Q: A phenylalanine on a strand of spermidine N(1)-acetyltransferase sits where both the helix and the sheet of a minibinder reach it. What holds the pair together?

Target: MSQELKLRPLEREDLKFVHELNNNAHIMSYWFEEPYEAFVELQDLYDKHIHDQSERRFIVEKDNEMVGLVELVEIDYIHRRTEFQIIIDPNYQGYGYAAEATRLAMDYAFSVLNMHKIYLVVDKENEKAVHVYKKVGFMVEGELLDEFFVDGNYHNAIRMCMFQKQYFENK

Starting binder: MVLREPPRYFEGEKGDYALEYVRQDGDRFVFHVYLDGRVREVIFERINGRFKAYNYRDLPEDVKYELVKFARRIIVRAYGNNI

A: That residue is the target's Phe148. The binder's helix also runs past the target's nonpolar Ile27 and Met28 and acidic Asp52, Glu71, Glu74 and Glu83, and both binder tails make contact. All structures and outcomes here come from a structural model, so they are plausible but untested.

Q: What does K69F+R72G do to the binder's helix? Lys69 pairs with target Asp52, and Arg72 with target Glu71 while hydrogen bonding to Asn22 and the Met28 backbone.

A: Predicted affinity falls sharply. The model cannot place this variant reliably, so its contacts are unknown. Removing two positive charges facing acids is a likely cause.

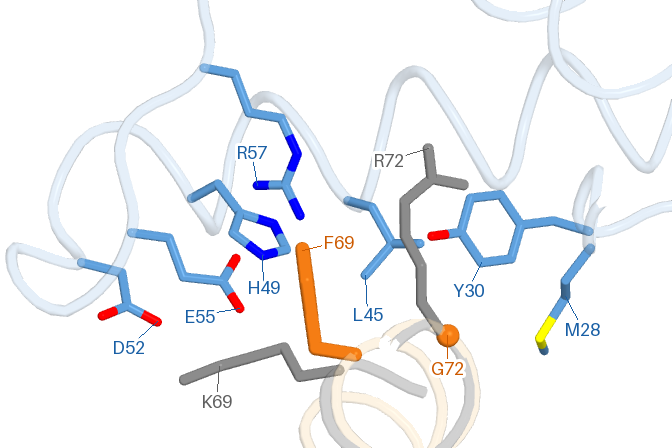
K69F+R72G is overlaid on the earlier pose near target Met28 and Asp52, with old side chains gray, new ones orange and target residues blue. In every panel, a dashed line is a polar contact in that particular model; some don't hold up in repeat predictions, and the text doesn't count them.

Q: And F44R+R50F, in the sheet? Phe44 has no steady contact, and Arg50 rests on target Pro35.

A: The calculation disfavors it. Arg44 reaches target Met28 through Trp31, and Phe50 keeps Pro35, but contacts elsewhere with target Tyr30 and Phe32 go. The gains may not cover those losses.

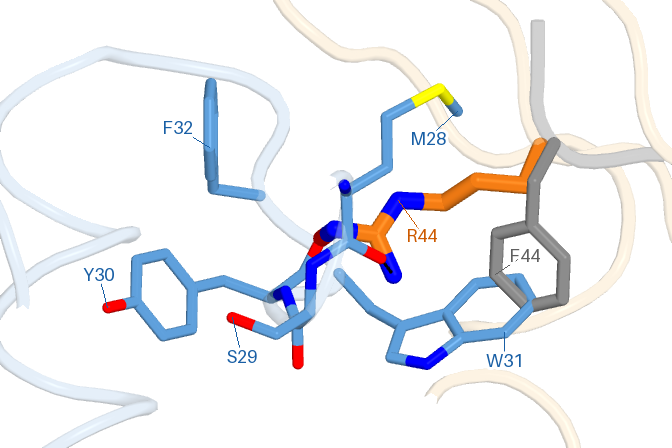
F44R is shown with target Met28 through Phe32.

Q: What about R8N+I83A? Arg8, on a strand, pairs with target Glu74; terminal Ile83 nestles against target Ala98, Ala129 and Val132.

A: This is predicted to impair binding. Asn8 loses the salt bridge, and Ala83 touches target Lys128 and Val132 but neither alanine. Both side chains may be too short.

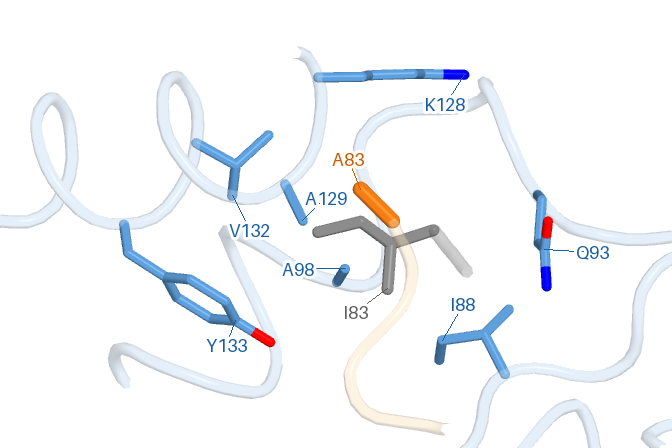
I83A is shown with target Ala98, Lys128, Ala129 and Val132.

Q: How does R57M+A78R fare? Loop residue Arg57 touches target Phe32, and helical Ala78 touches target Phe148.

A: Predicted affinity rises, and this becomes the current lead. Met57 has no steady partner, while Arg78 lies along target Phe148 and Val150 and hydrogen bonds to the Phe149 backbone. Arginine's long stem and polar tip plausibly suit this strand, though neither replacement is isolated.

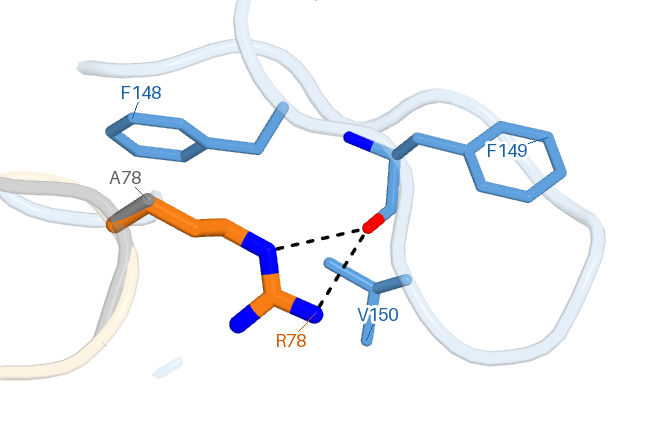
A78R is shown with target Phe148, Phe149 and Val150.

Q: And Q24I+Y65S on that design? Strand residue Gln24 bonds to the target's Phe149 backbone; helical Tyr65 covers target Leu45, Lys48 and His49 and bonds to Asp52.

A: It is inferior by the score. Ile24 touches only target Phe148, and Ser65 keeps only a hydrogen bond to target His49. Losing the amide and the ring probably costs both polar contact and buried surface.

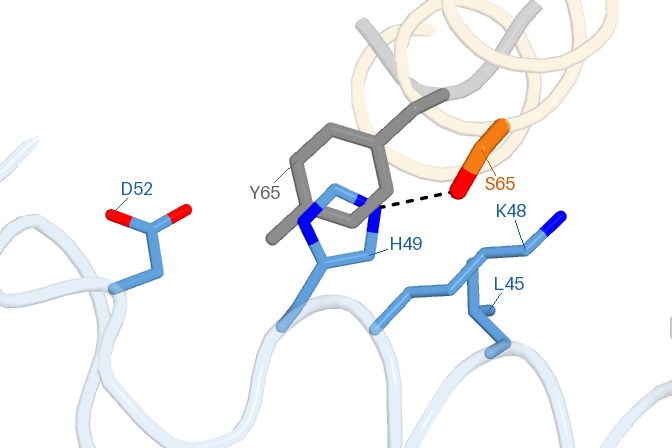
Y65S is shown with target Leu45, Lys48, His49 and Asp52.

Q: What follows from R78A+N81S? Arg78 lines the target's Phe148 strand, and Asn81 in the tail hydrogen bonds to target Ile86, Val121, Asn126 and Tyr133.

A: The calculation strongly disfavors it. Ala78 retains only Phe148, and Ser81 only its backbone bond to Asn126. Since the starting binder also has Ala78, the size of the drop suggests Asn81 matters too.

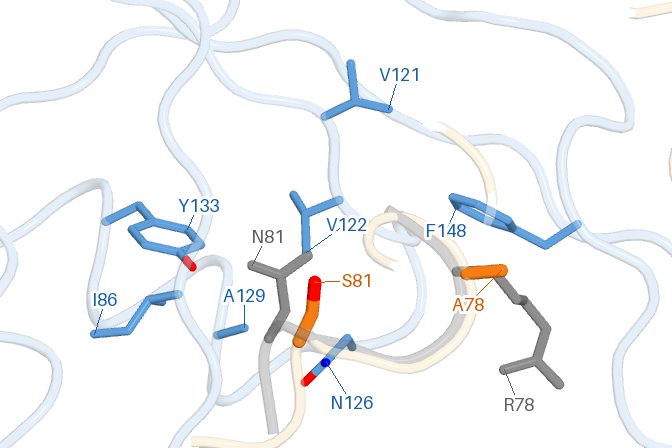
R78A+N81S is shown with target Val121, Asn126, Tyr133 and Phe148.

Q: What about G80V+I83S in the same tail? Gly80 grazes target Ile27 and Ile86, and Ile83 occupies its nonpolar patch.

A: Predicted affinity falls. Val80 adds little, Ser83 keeps just its backbone bond to target Gly94, and binder Asn81 loses contacts. As with alanine, a small residue at 83 seems to leave the patch underfilled.

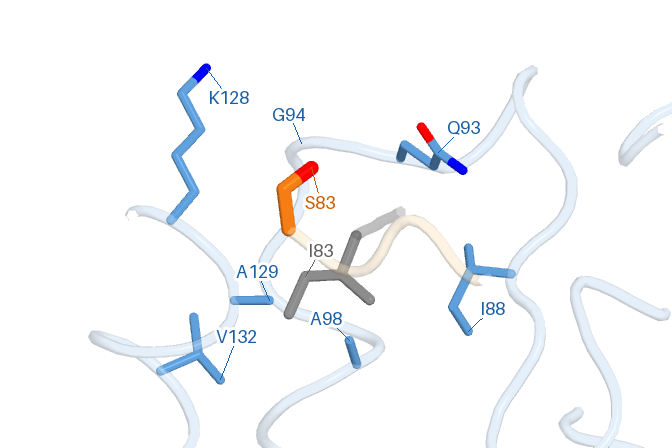
I83S is shown with target Gly94, Ala98, Ala129 and Val132.

Q: And Y65L+R72Q? Tyr65 bonds to target His49 and Asp52, and Arg72 to target Asn22, Met28 and Glu71.

A: Binding is predicted to be greatly impaired. Leu65 preserves the packing without the hydrogen bonds, Gln72 makes only glancing contact, and the binder shifts. Both rounds removing Arg72 fare very poorly, suggesting it anchors the helix despite the like charge of target Arg57 nearby.

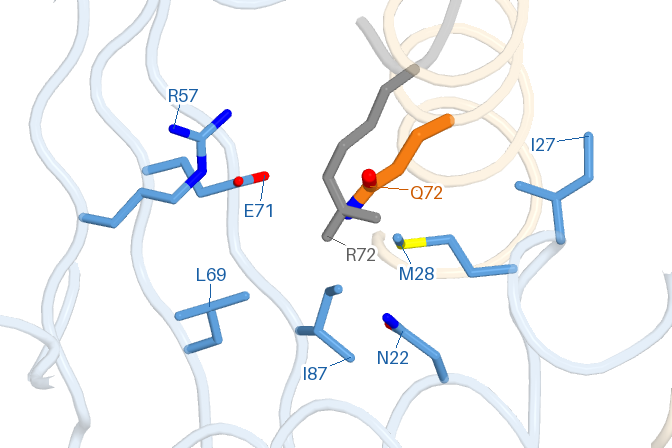
R72Q is shown with target Asn22, Met28, Arg57 and Glu71.

Q: What does R50Q+F51W do? On this strand, Arg50 touches target Pro35, and Phe51 touches target Ile27 and Met28.

A: It is superior by the score and becomes the current lead. Gln50 lets go of Pro35, but Trp51 spans target His26, Ile27, Met28 and Phe32, and binder Arg46 gains hydrogen bonds. The larger ring probably covers this loop better, although Gln50 may contribute.

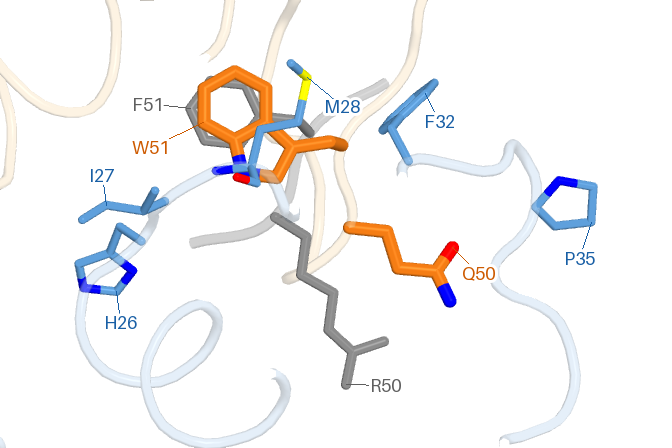
R50Q+F51W is shown with target His26, Ile27, Met28, Phe32 and Pro35.

Q: And Y56R+G80A, both in loops? Tyr56 leans on target Phe32, and Gly80 skims target Ile27 and Ile86.

A: Predicted affinity is essentially unchanged, so the current lead stays. Arg56 and Ala80 both touch the target only lightly. Binder Phe44 picks up Phe32, perhaps compensating for the tyrosine.

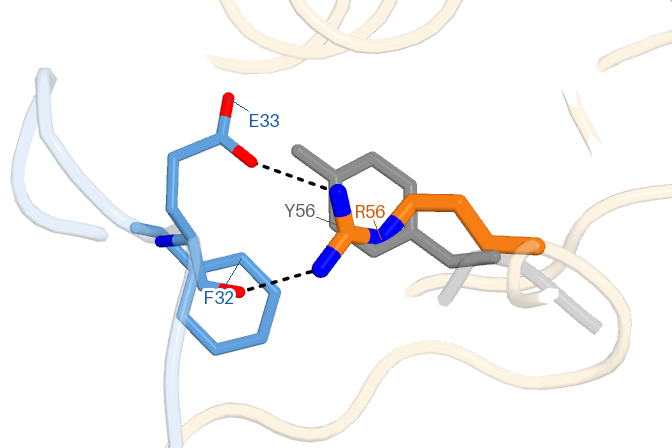
Y56R is shown with target Phe32 and Glu33.

Q: How about L3Y+G26P? Leu3, in the N-terminal tail, fits against target Gly142, Leu144 and Arg159 and pairs backbones with Glu143. Loop residue Gly26 brushes target Phe149 and Tyr154.

A: The calculation disfavors the pair. Pro26 meets Phe149, but Tyr3 keeps only Leu144. The ring may fit poorly where the branched leucine sits.

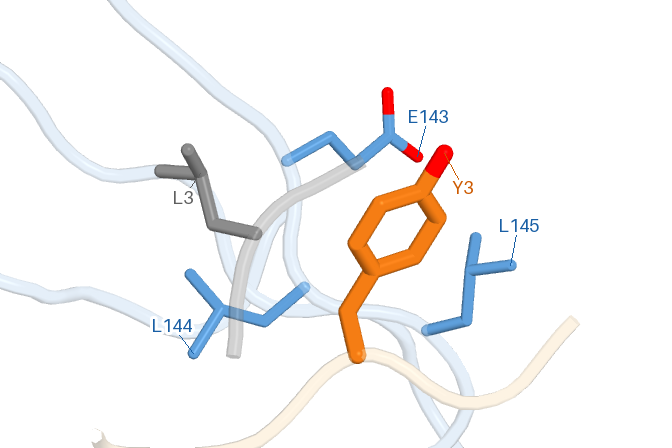
L3Y is shown with target Glu143, Leu144 and Leu145, the old binder overlaid on the new pose.

Q: And L3K+Y79W? Leu3 lies on the target's Leu144 strand, and helical Tyr79 against target His26 and Ile27.

A: Predicted affinity falls steeply. Trp79 keeps the same partners, whereas Lys3 hardly reaches Leu144 and binder Met1 and Val2 lose their hold. A positive charge probably suits neither that nonpolar spot nor the neighboring target Arg159.

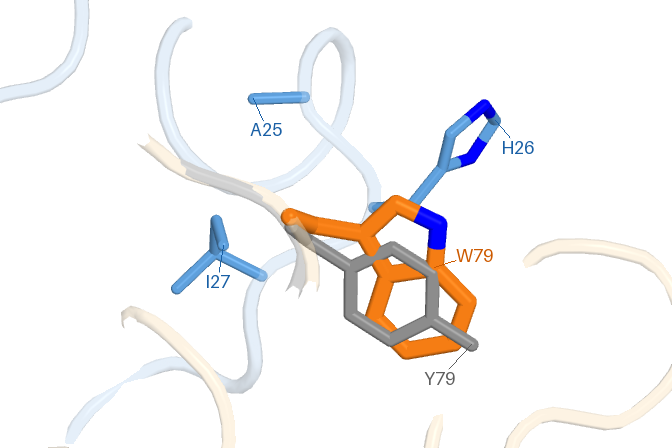
Y79W is shown with target Ala25, His26 and Ile27.

Q: What happens with Q24R+W51F? Gln24 contacts target Phe148, Phe149 and Tyr154, and Trp51 covers the target's His26 loop.

A: It is far inferior by the score. Arg24 loses the hydrogen bonds, Phe51 gives up target His26 and Phe32, and the N-terminal tail loosens. This fits a preference for glutamine and tryptophan, without separating their effects.

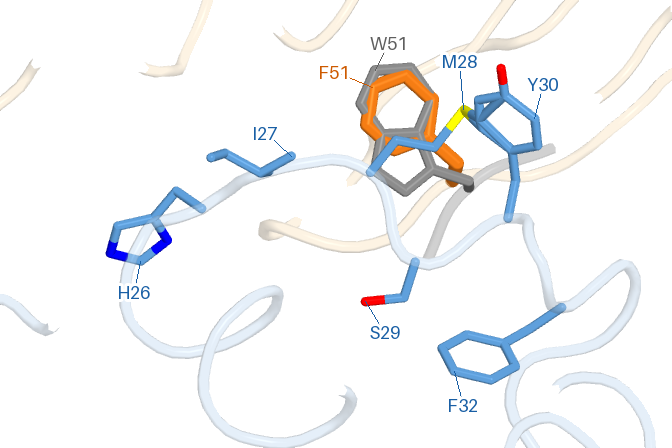
W51F is shown with target His26, Ile27, Met28 and Phe32.

Q: And L3F+Y21L? Leu3 sits against target Leu144, while strand residue Tyr21 just brushes target Glu147.

A: The calculation disfavors this heavily. Phe3 moves to target Leu145, backbone pairing with Glu143 disappears, and Leu21 has no steady contact. Every replacement for Leu3 breaks its pairing, suggesting that leucine's shape matters as well as its hydrophobicity.

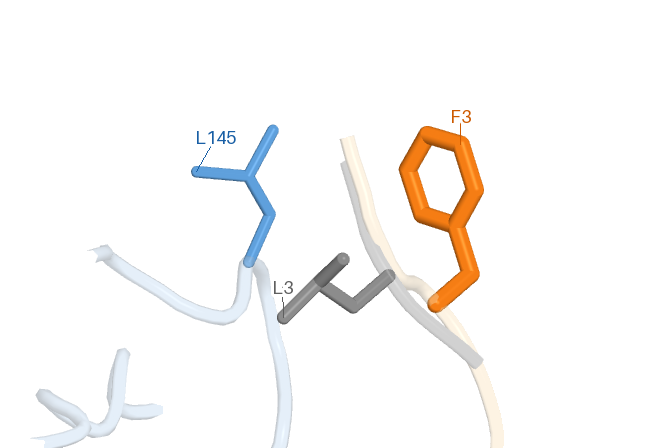
L3F is shown with target Leu145, the old binder overlaid on the new pose.

Q: What about G26D+Y56W? Gly26 is near target Phe149, and Tyr56 rests on target Phe32.

A: It is predicted to impair binding. Asp26 touches Phe149 and Trp56 keeps Phe32, so the contacts offer little explanation. The binder's loop may need glycine's flexibility, which proline also removes.

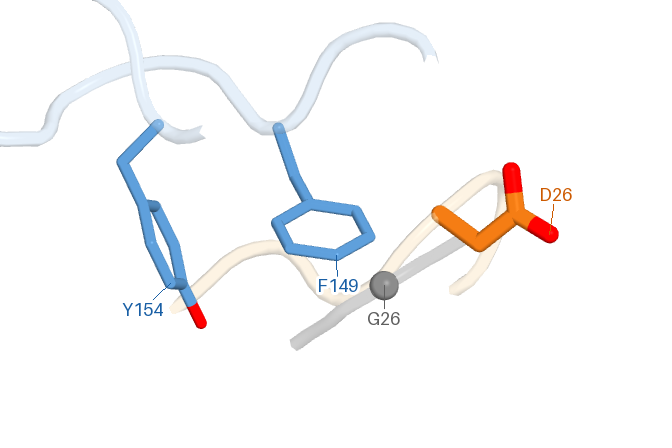
G26D is shown with target Phe149 and Tyr154.

Q: And R46K+I75V? Strand residue Arg46 bonds to target His26 and the Asn23 backbone; helical Ile75 touches target Ile27 and Met28.

A: Predicted affinity falls. Val75 keeps both partners, but Lys46 retains only the hydrogen bond to His26. Arginine's broad, flat tip probably bridges sites that lysine cannot.

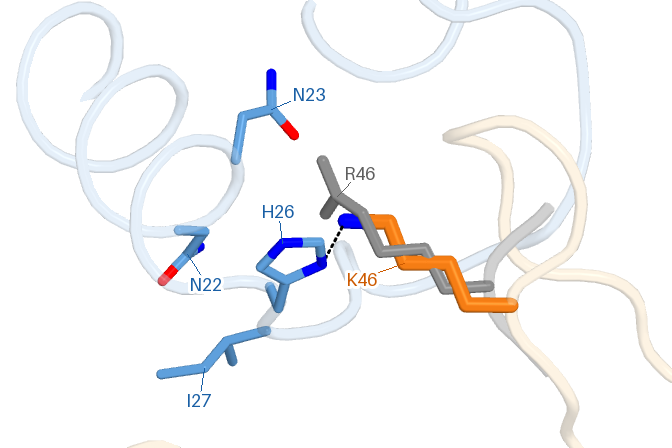
R46K is shown with target Asn23 and His26.

Q: What does R73N+G80H do? Helical Arg73 forms salt bridges with target Glu74 and Glu83, and Gly80 lies near target Ile86.

A: By the score it is much inferior. Asn73 bonds to target Glu55 but loses both salt bridges, while His80 meets target Gln85 and binder Asn81 loses backbone partners. Lost charge pairing and a crowded tail could both contribute.

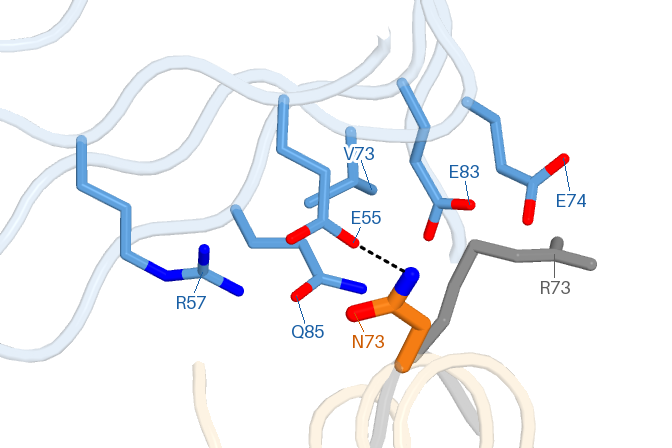
R73N is shown with target Glu55, Val73, Glu74 and Glu83.

Q: Which design is best overall?

A: The one carrying R50Q+F51W+R57M+A78R. The calculation strongly favors it over the start and models its interface with confidence.

Final binder: MVLREPPRYFEGEKGDYALEYVRQDGDRFVFHVYLDGRVREVIFERINGQWKAYNYMDLPEDVKYELVKFARRIIVRRYGNNI

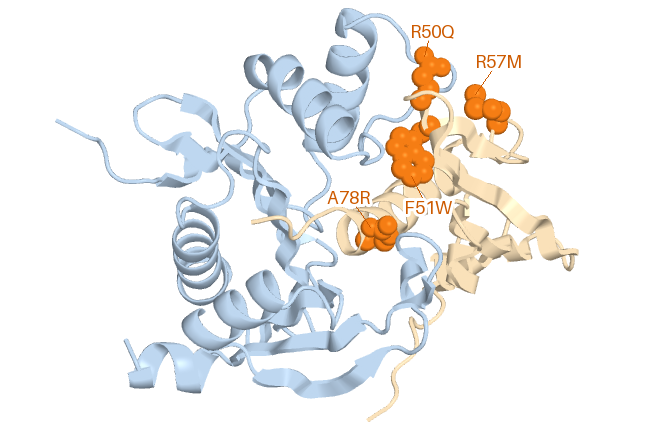
The final complex has the target pale blue, the binder pale orange and the changed side chains as orange spheres.

Q: What does this target want from a binder?

A: Replacements come in pairs, so single-position preferences are inferences. The predictions favor positive helix residues facing the target's acids: binder Lys69 at Asp52, Arg72 at Glu71, and Arg73 at Glu74 and Glu83. They favor binder Trp51 and Arg46 at the target's His26 loop, Arg78 and Gln24 along its Phe148 strand, and Tyr65 beside its His49. In the binder's tails, they favor branched nonpolar Leu3 and Ile83 and the hydrogen-bonding amide of Asn81.

They disfavor neutralizing those helix charges, shrinking Asn81 or Ile83, putting a ring or lysine at binder position 3, replacing Gly26 with proline or aspartate, and going larger than alanine at position 80.